Side-chain substitutions in a nanobody designed against ribosomal protein bL17

A protein rich in lysine and arginine poses an awkward chemical problem for a binder. These long, flexible side chains can pair with acids or lend their hydrocarbon stems to packing, but they are also well solvated, and any contact must repay the cost of displacing water. The target here was one such protein, bL17 of the bacterial large ribosomal subunit, and the binder was a nanobody (VHH). All structures and binding effects below were computed, and would need to be confirmed by experiment.

Target sequence: MSKPSKGPRLGSGPAHEKLLLGTLAAQLFEKGKLTTTEAKARRLRPLAERLITHAKKGDLPARRRVMARISSKSVVHTLFTEIAPRFATRDGGYTRITKIGPRKGDNAPMAVIEMVEAGSPVKKVAKKAAAKAE

Starting nanobody sequence: QVQLQESGGGLVQPGGSLRLSCAASGSISGANWVGWYRQDPGKGRELVALINRMGDTYYAGSVKGRFTISRDNAKNTVYLEMSSLKPEDTAVYYCNAIALSDSGRRRQFWGQGTQVTVSS

Co-folded model of the target and the binder:
Amino acid sequence: MSKPSKGPRLGSGPAHEKLLLGTLAAQLFEKGKLTTTEAKARRLRPLAERLITHAKKGDLPARRRVMARISSKSVVHTLFTEIAPRFATRDGGYTRITKIGPRKGDNAPMAVIEMVEAGSPVKKVAKKAAAKAE
Amino acid sequence: QVQLQESGGGLVQPGGSLRLSCAASGSISGANWVGWYRQDPGKGRELVALINRMGDTYYAGSVKGRFTISRDNAKNTVYLEMSSLKPEDTAVYYCNAIALSDSGRRRQFWGQGTQVTVSS
Repeated sequence: MSKPSKGPRLGSGPAHEKLLLGTLAAQLFEKGKLTTTEAKARRLRPLAERLITHAKKGDLPARRRVMARISSKSVVHTLFTEIAPRFATRDGGYTRITKIGPRKGDNAPMAVIEMVEAGSPVKKVAKKAAAKAE
Repeated sequence: QVQLQESGGGLVQPGGSLRLSCAASGSISGANWVGWYRQDPGKGRELVALINRMGDTYYAGSVKGRFTISRDNAKNTVYLEMSSLKPEDTAVYYCNAIALSDSGRRRQFWGQGTQVTVSS
């Protein structure tokens, strides 16, 4: 029986990426911002904003959906009790990505992704947020 | 549709206590977040406290430790217990309910407000 010597080198598959993005989301919610590659920041943003949207619902099914992506109970608690309330009257636009140039060594393009202040202008979804704040 | 009516505001001396109540004409058990905002004249409304369906609570830093929010779904009422009141707590306090529609769109419902004045 031949040995699959090449399987582990492809650890960037869909399951691995899902775990990575969940870990990054937890770091973002814990620290308020994080530095990562531009590619990872762009992949992280829709997950992070979806998790905030779930937390804003504030019910048990939404908590279960968040816990499917974030294993840390303390981070989930923070998301529901500290982060989501900051955005209770806002529809979308919870994060911002700032490019900071290439990393030394491998020259990877880097960015900072961070949660916005609750009163900050929403560049991309301001119309949605304003229309639903009735 | 939910209609909200606040009560319990008034004049109180610094260090005093008040209990605000918010009675709803519809069920608040369906609301995702219910709570209190406050507003000084000419300024935007400041979030004070919220409570969700699971009983998780949020408090603004300026009131944490002094204010307690609770809800009684059977009575369709939300309470804000305010203690150790300070002159800077003087404001009109608004009850707020936030509910998701069937389409997932968020709707807000506001009461008419109740005045709280803290002065020596």

Residues were numbered sequentially along each chain, not by an antibody scheme. Each trial was built on and compared with the best design up to that point, called the reference. The first reference was the starting nanobody, for which no binding mode could be modelled reliably.

Trial 1 changed N to D at position 32 in CDR1 and N to D at position 52 in CDR2. This variant was predicted to lose affinity. Both substitutions turned a neutral amide into a carboxylate of similar size, but the added negative charge did not settle the nanobody on the basic target. With neither design reliably placed, no contact could explain the decline.

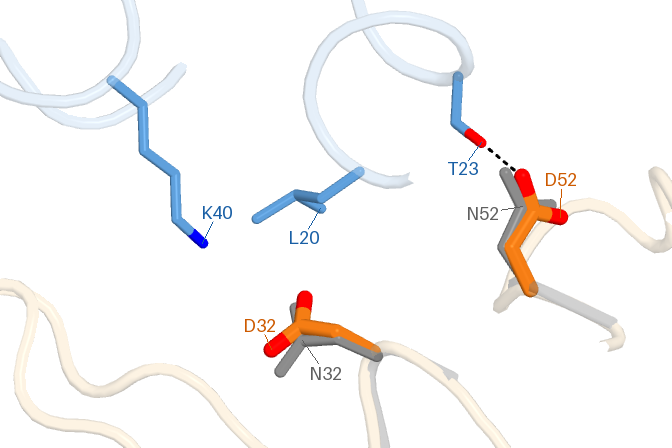
N to D at binder positions 32 and 52 near target L20, T23 and K40, with the old binder laid onto the new pose (old side chains gray, new ones orange, target residues blue). Here and below, any dashes link polar atoms that lie close in one sampled model; the text counts only contacts that most of the models share.

Trial 2 changed N to W at position 32. Compared with the reference, this substitution was predicted to reduce affinity. The indole offered CDR1 a broad surface for packing, yet the binding mode remained uncertain and gave no structural reason for the result. The starting nanobody was retained.

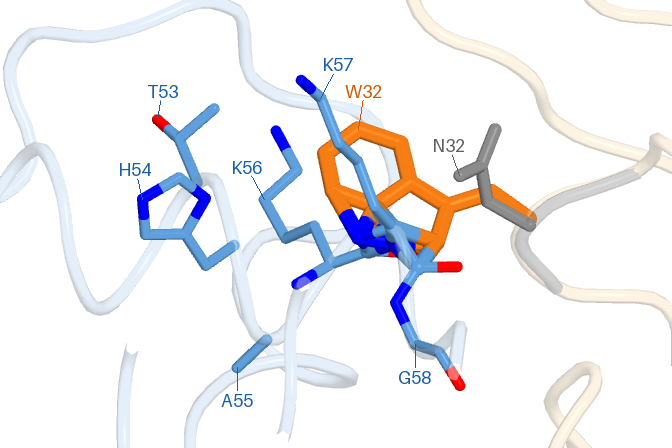
N to W at binder position 32 beside target T53 to G58, with the old binder laid onto the new pose.

Trial 3 combined Y to S at position 58 in CDR2 with R to A at position 106 in CDR3. It appeared from the modelling that the pair left affinity much higher, and a well-defined complex emerged. Binder S58 formed a hydrogen bond to the backbone of target T81 and lay against P85, both in helical segments, while binder A106 rested on the target loop residue T89. Shortening two large side chains may have allowed a closer approach, and removing an arginine may have eased charge repulsion, but their shares could not be separated. Both were carried into the new reference.

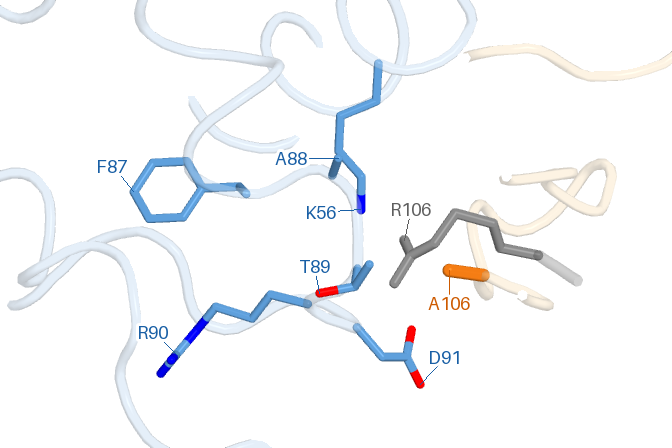
R to A at binder position 106, with target K56 and F87 to D91.

Trial 4 changed S to D at position 58. The predicted direction of binding was steeply downward, and the substitution was discarded. The serine had bonded to the backbone of target T81 and touched P85, whereas the aspartate variant could not be placed reliably. Unlike a hydroxyl, a carboxylate cannot donate a hydrogen bond to a backbone carbonyl, and it is costly to bury beside a proline. Either property could have contributed.

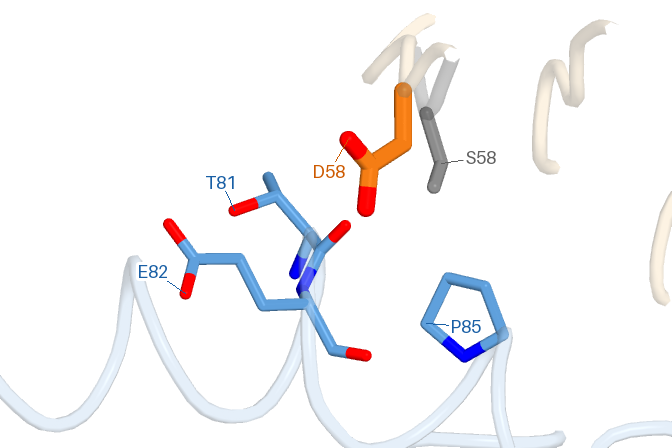
S to D at binder position 58 near target T81, E82 and P85, with the variant laid onto the earlier pose.

Trial 5 combined N to D at position 32 with two CDR3 substitutions, I to F at position 98 and L to G at position 100. The variant was predicted to lose much of its affinity, and was not kept. In the reference, binder N32 had hydrogen-bonded to the backbone of target K57, I98 had touched T89, and L100 had lain across K56 and K57. No dependable complex remained afterwards. Loss of the amide, crowding by the new ring and removal of the leucine were all plausible causes, and none was isolated.

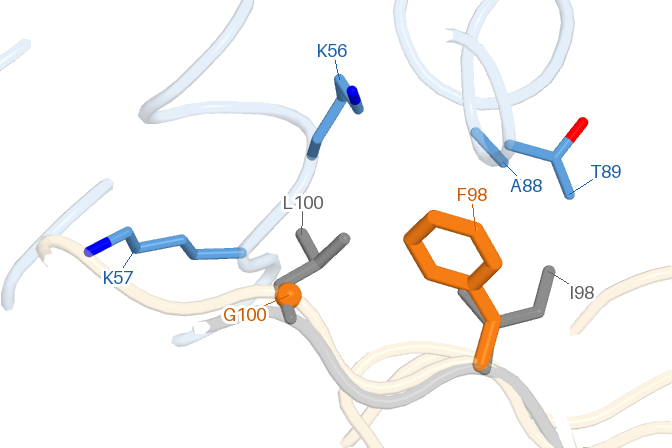
I to F at binder position 98 and L to G at position 100 near target K56, K57, A88 and T89, with the variant laid onto the earlier pose.

Trial 6 changed R to Y at position 105 in CDR3. Relative to the reference, this was expected to reduce affinity. Both side chains lay against target D91, so the contacts alone did not explain the difference. Although the arginine had formed no salt bridge, its positive charge may have suited the nearby acid better than a neutral phenol did. It was retained.

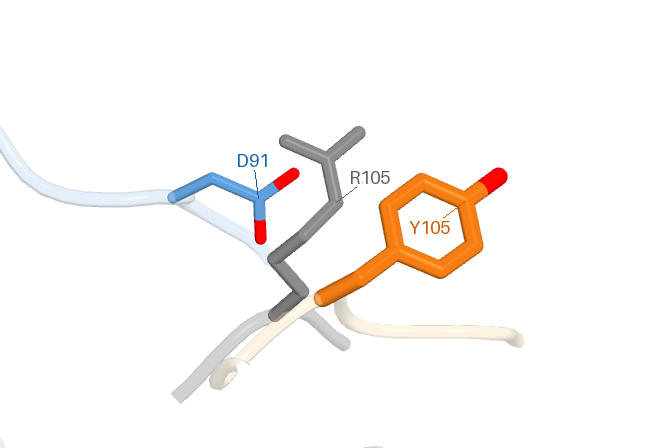
R to Y at binder position 105, with target D91.

Trial 7 changed W to F at position 33 in CDR1. The calculations suggested that this left affinity much higher. The tryptophan had hydrogen-bonded to the backbone of target K56 and leaned on P85. Phenylalanine gave up that bond but nestled among K56, A84, P85 and A88. A lysine stem, two methyl groups and a proline ring make a largely nonpolar recess, which the smaller ring probably fitted more closely. The variant became the reference.

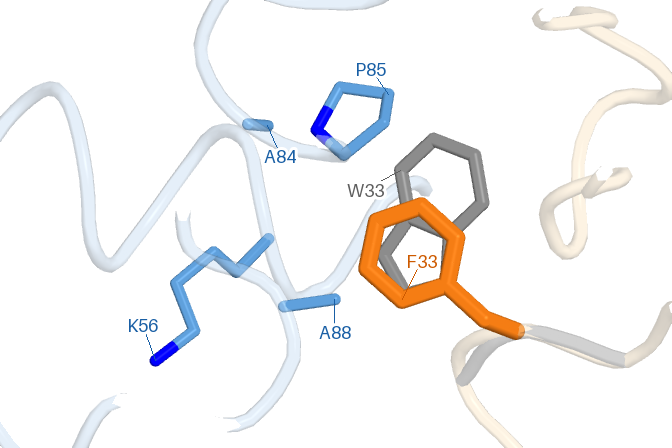
W to F at binder position 33 among target K56, A84, P85 and A88, with the old binder laid onto the new pose.

Trial 8 changed L to T at position 100. Predicted binding moved in neither direction to any clear extent. Leucine had covered target K56 and K57, while threonine kept the K56 contact and made a backbone hydrogen bond with K57. Elsewhere in CDR3, binder D102 gained a salt bridge to target K57, and binder G104 gained backbone hydrogen bonds to target K56 and Y94. These polar contacts may only have offset the reduced packing and their own desolvation cost. Leucine was kept.

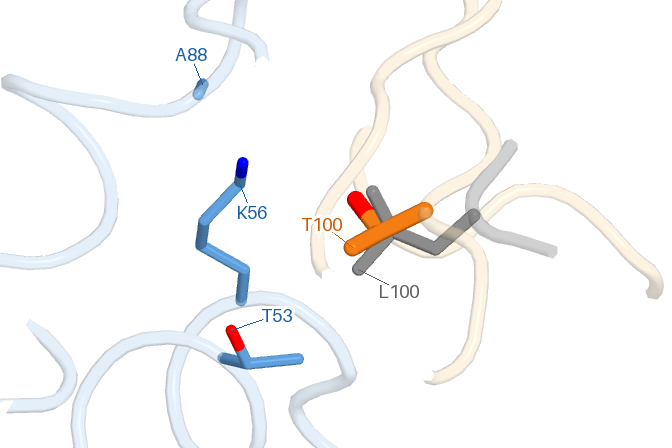
L to T at binder position 100 near target T53, K56 and A88, with the old binder laid onto the new pose.

Trial 9 changed R to H at position 53 in CDR2. The histidine variant was predicted to lose affinity. Arginine had formed a salt bridge with the target loop residue D59, whereas histidine merely rested against G58 and D59. A shorter and mostly uncharged side chain was probably a poorer partner for this acid, and the reference was unchanged.

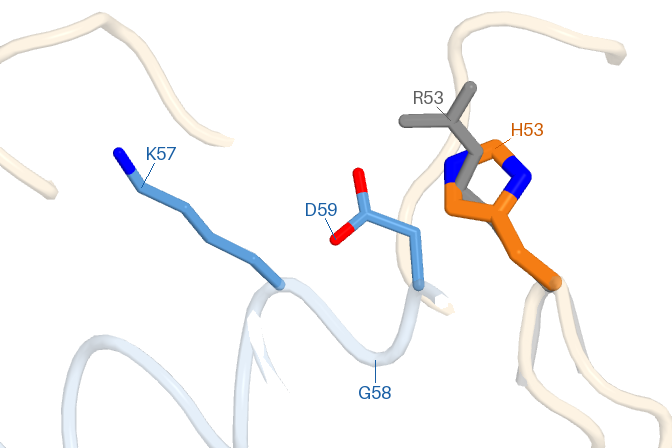
R to H at binder position 53, with target K57, G58 and D59.

Trial 10 paired N to D at position 32 with D to G at position 102 in CDR3. Set against the reference, the pair was predicted to reduce affinity sharply, and it was dropped. Binder N32 had bonded to the backbone of target K57, which binder D102 had only grazed, and the variant had no reliable binding mode. Suspicion fell on position 32, since aspartate lacks the amide's hydrogen-bond donor, although a glycine could also have loosened CDR3.

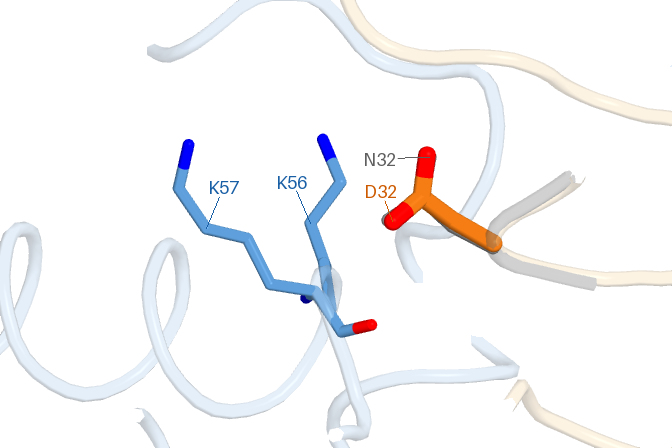
N to D at binder position 32 near target K56 and K57, with the variant laid onto the earlier pose.

Trial 11 changed R to E at position 105. It seemed that this left the computed affinity much lower. Arginine had lain against target D91, but glutamate scarcely reached it, and the neighbouring binder A106 lost contact with target T89. Repulsion between the two acids may have displaced this part of CDR3. The order of arginine, then tyrosine, then glutamate was consistent with a preference for positive charge, and R105 stayed.

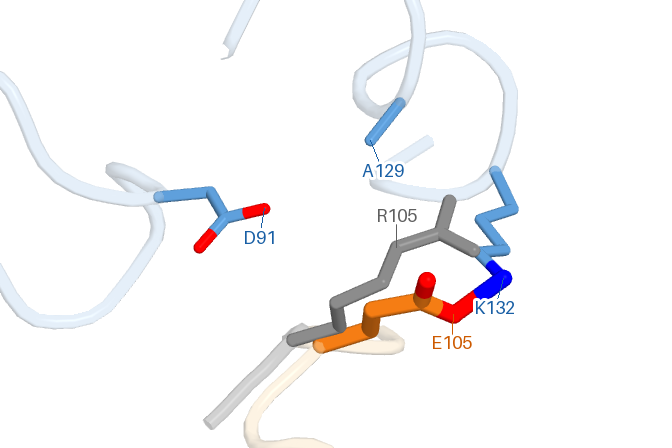
R to E at binder position 105 near target D91, A129 and K132, with the old binder laid onto the new pose.

Trial 12 combined A to F at position 31 in CDR1 with R to K at position 53 and D to W at position 56, both in CDR2. The predicted direction of binding was upward, and all three entered the reference. Position 31 made no persistent target contact before or after. Binder K53 lacked the arginine's salt bridge but stayed against target D59, and its backbone hydrogen-bonded to that of G58, so the bridge was apparently dispensable in this combination. Binder D56 had touched only target T81, whereas W56 spread over R63, F80 and T81. An indole suits such arginine and aromatic neighbours, but the gain could not be assigned to one substitution.

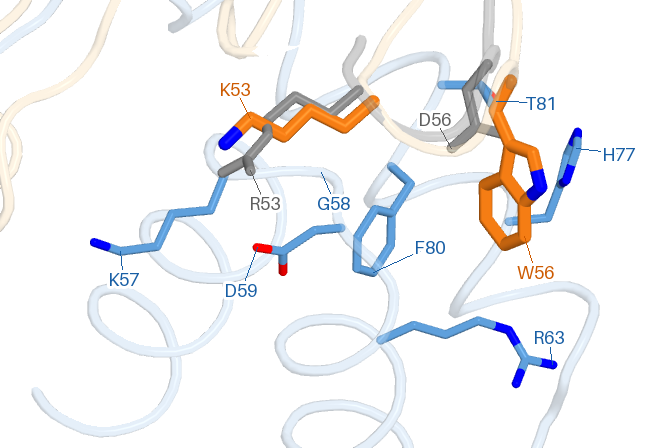
D to W at binder position 56 and R to K at position 53, with target K57 to D59, R63, H77, F80 and T81.

Trial 13 changed S to G at position 103 in CDR3. This variant was predicted to keep roughly the same affinity. Serine had made no lasting contact, and glycine only brushed target D91, which suggested that the position lay at the margin of the interface. The substitution was not adopted.

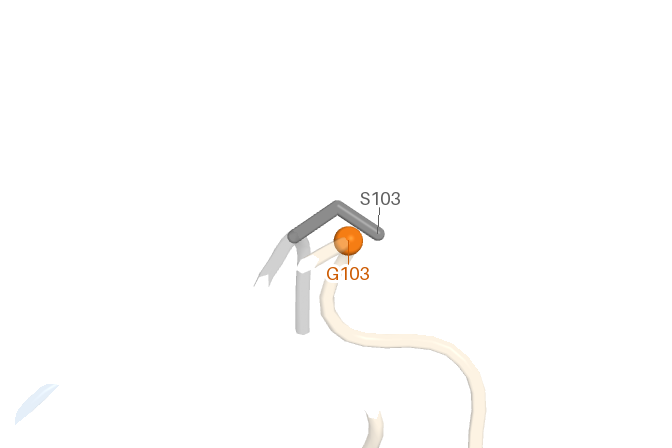
S to G at binder position 103, with no target residue close enough to be drawn.

Trial 14 changed W to L at position 56. Compared with the reference, leucine was expected largely to preserve affinity. It touched target T81 but no longer R63 or F80, and the backbone bond between binder K53 and target G58 disappeared. The contacts did not explain why these losses cost so little, and the result argued against crediting the indole's extra reach for the earlier gain. Tryptophan nevertheless remained in the reference.

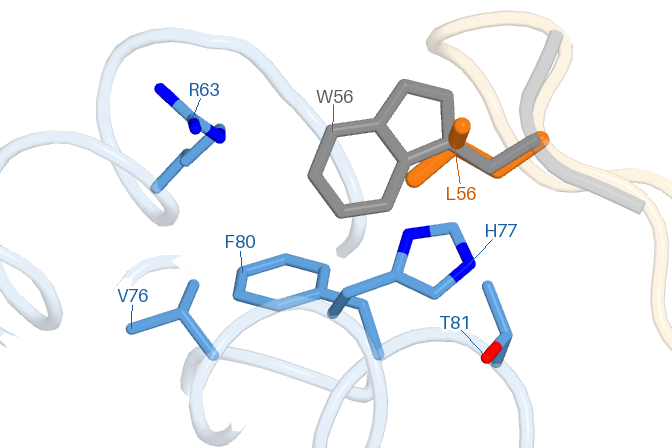
W to L at binder position 56, with target R63, V76, H77, F80 and T81.

Trial 15 paired M to L at position 54 in CDR2 with W to L at position 56. The modelling appeared to leave affinity about where it was. Binder M54 had bonded backbone to backbone with target G58 and fitted against G58, D59, L60, R63 and F80. Leucine kept all of this except F80, which binder L56 now touched along with T81. Position 56 again lost R63, and binder K53 its bond to target G58. The patch seemed to accept different hydrophobic shapes, and the reference stood.

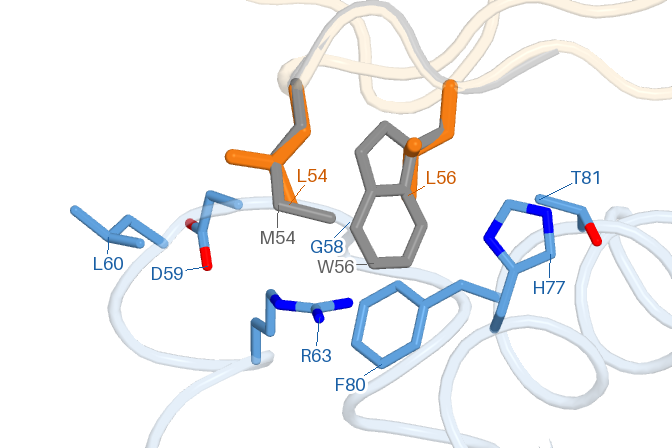
M to L at binder position 54 and W to L at position 56 near target G58 to L60, R63, F80 and T81, with the old binder laid onto the new pose.

Trial 16 combined N to L at position 32, F to Y at position 33 and D to W at position 102. Predicted binding went sharply downward, and none was kept. Binder N32 had bonded to the backbone of target K57, F33 had filled the recess formed by K56, A84, P85 and A88, and D102 had skimmed K57. The variant could not be positioned with confidence. A leucine side chain cannot hydrogen-bond, tyrosine would bring a hydroxyl into nonpolar surroundings, and tryptophan adds considerable bulk, so any of the three might have been responsible.

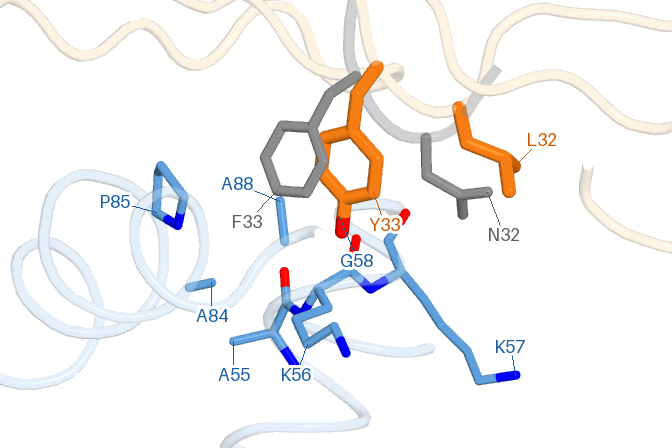
F to Y at binder position 33 and N to L at position 32 near target A55 to G58, A84, P85 and A88, with the variant laid onto the earlier pose.

Trial 17 paired L to V at position 100 with S to G at position 103. The variant was predicted to keep about the same affinity. Valine preserved the packing on target K56 and K57 and added a backbone hydrogen bond with K57, while the glycine made marginal contact with target T53, where serine had held none. Binder D102 gained a salt bridge to target K57, and binder G104 and A106 gained backbone hydrogen bonds to target K56 and D91, respectively. As with threonine at position 100, additional polar contacts brought no clear computed benefit, and the reference was unchanged.

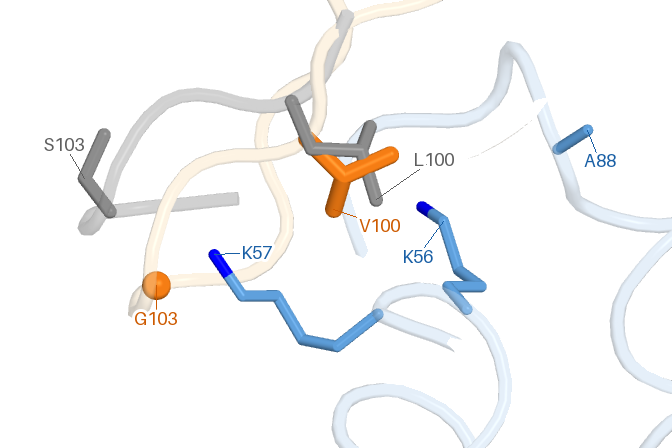
L to V at binder position 100 and S to G at position 103, with target K56, K57 and A88.

The best design overall was therefore that of trial 12, which carried F31, F33, K53, W56, S58 and A106 in place of the starting residues. It was predicted to bind far better than the starting nanobody, through a confidently modelled interface.

Final nanobody sequence: QVQLQESGGGLVQPGGSLRLSCAASGSISGFNFVGWYRQDPGKGRELVALINKMGWTSYAGSVKGRFTISRDNAKNTVYLEMSSLKPEDTAVYYCNAIALSDSGRARQFWGQGTQVTVSS

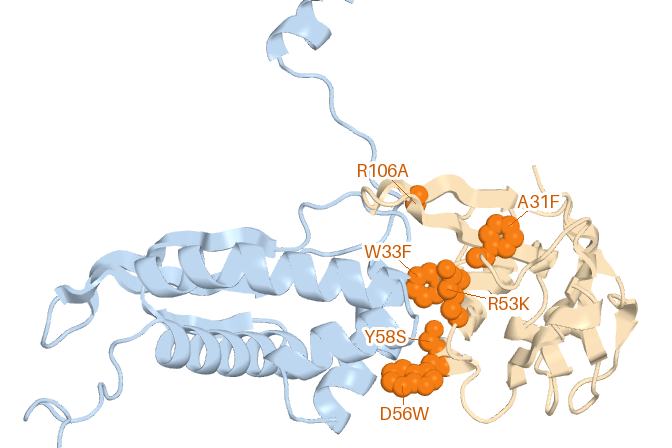
The final complex, with the target in pale blue, the binder in pale orange and the side chains that differ from the start as orange spheres.

The predictions favored a binder that packed closely on target K56 to R63 and F80 to T89 and hydrogen-bonded to the exposed backbone at K57 and G58. The clearest single preference was for phenylalanine over tryptophan at binder position 33, in the recess between target K56, A84, P85 and A88. Binder N32 held the backbone of target K57, and every variant replacing it fared worse, though usually alongside other substitutions. In CDR2, the models favored a long basic residue at 53 beside target D59, and accepted methionine or leucine at 54 and tryptophan or leucine at 56, around target R63, F80 and T81. Binder L50 and N52 added packing on target P85 and G58. Small, neutral S58 and A106 were favored as a pair, against target T81 and T89, and binder Q108 also touched T89.

In CDR3, position 100 tolerated leucine, valine or threonine beside target K56 and K57, and position 103 tolerated serine or glycine. Arginine was preferred at 105, where it had been tested beside target D91, although in the final model it lay near the like charge of target K124. The predictions argued against histidine at binder position 53, tyrosine at 105 and, above all, acids at 58 and 105. Despite the target's many basic residues, they favored fitting each side chain to its immediate neighbours over adding negative charge.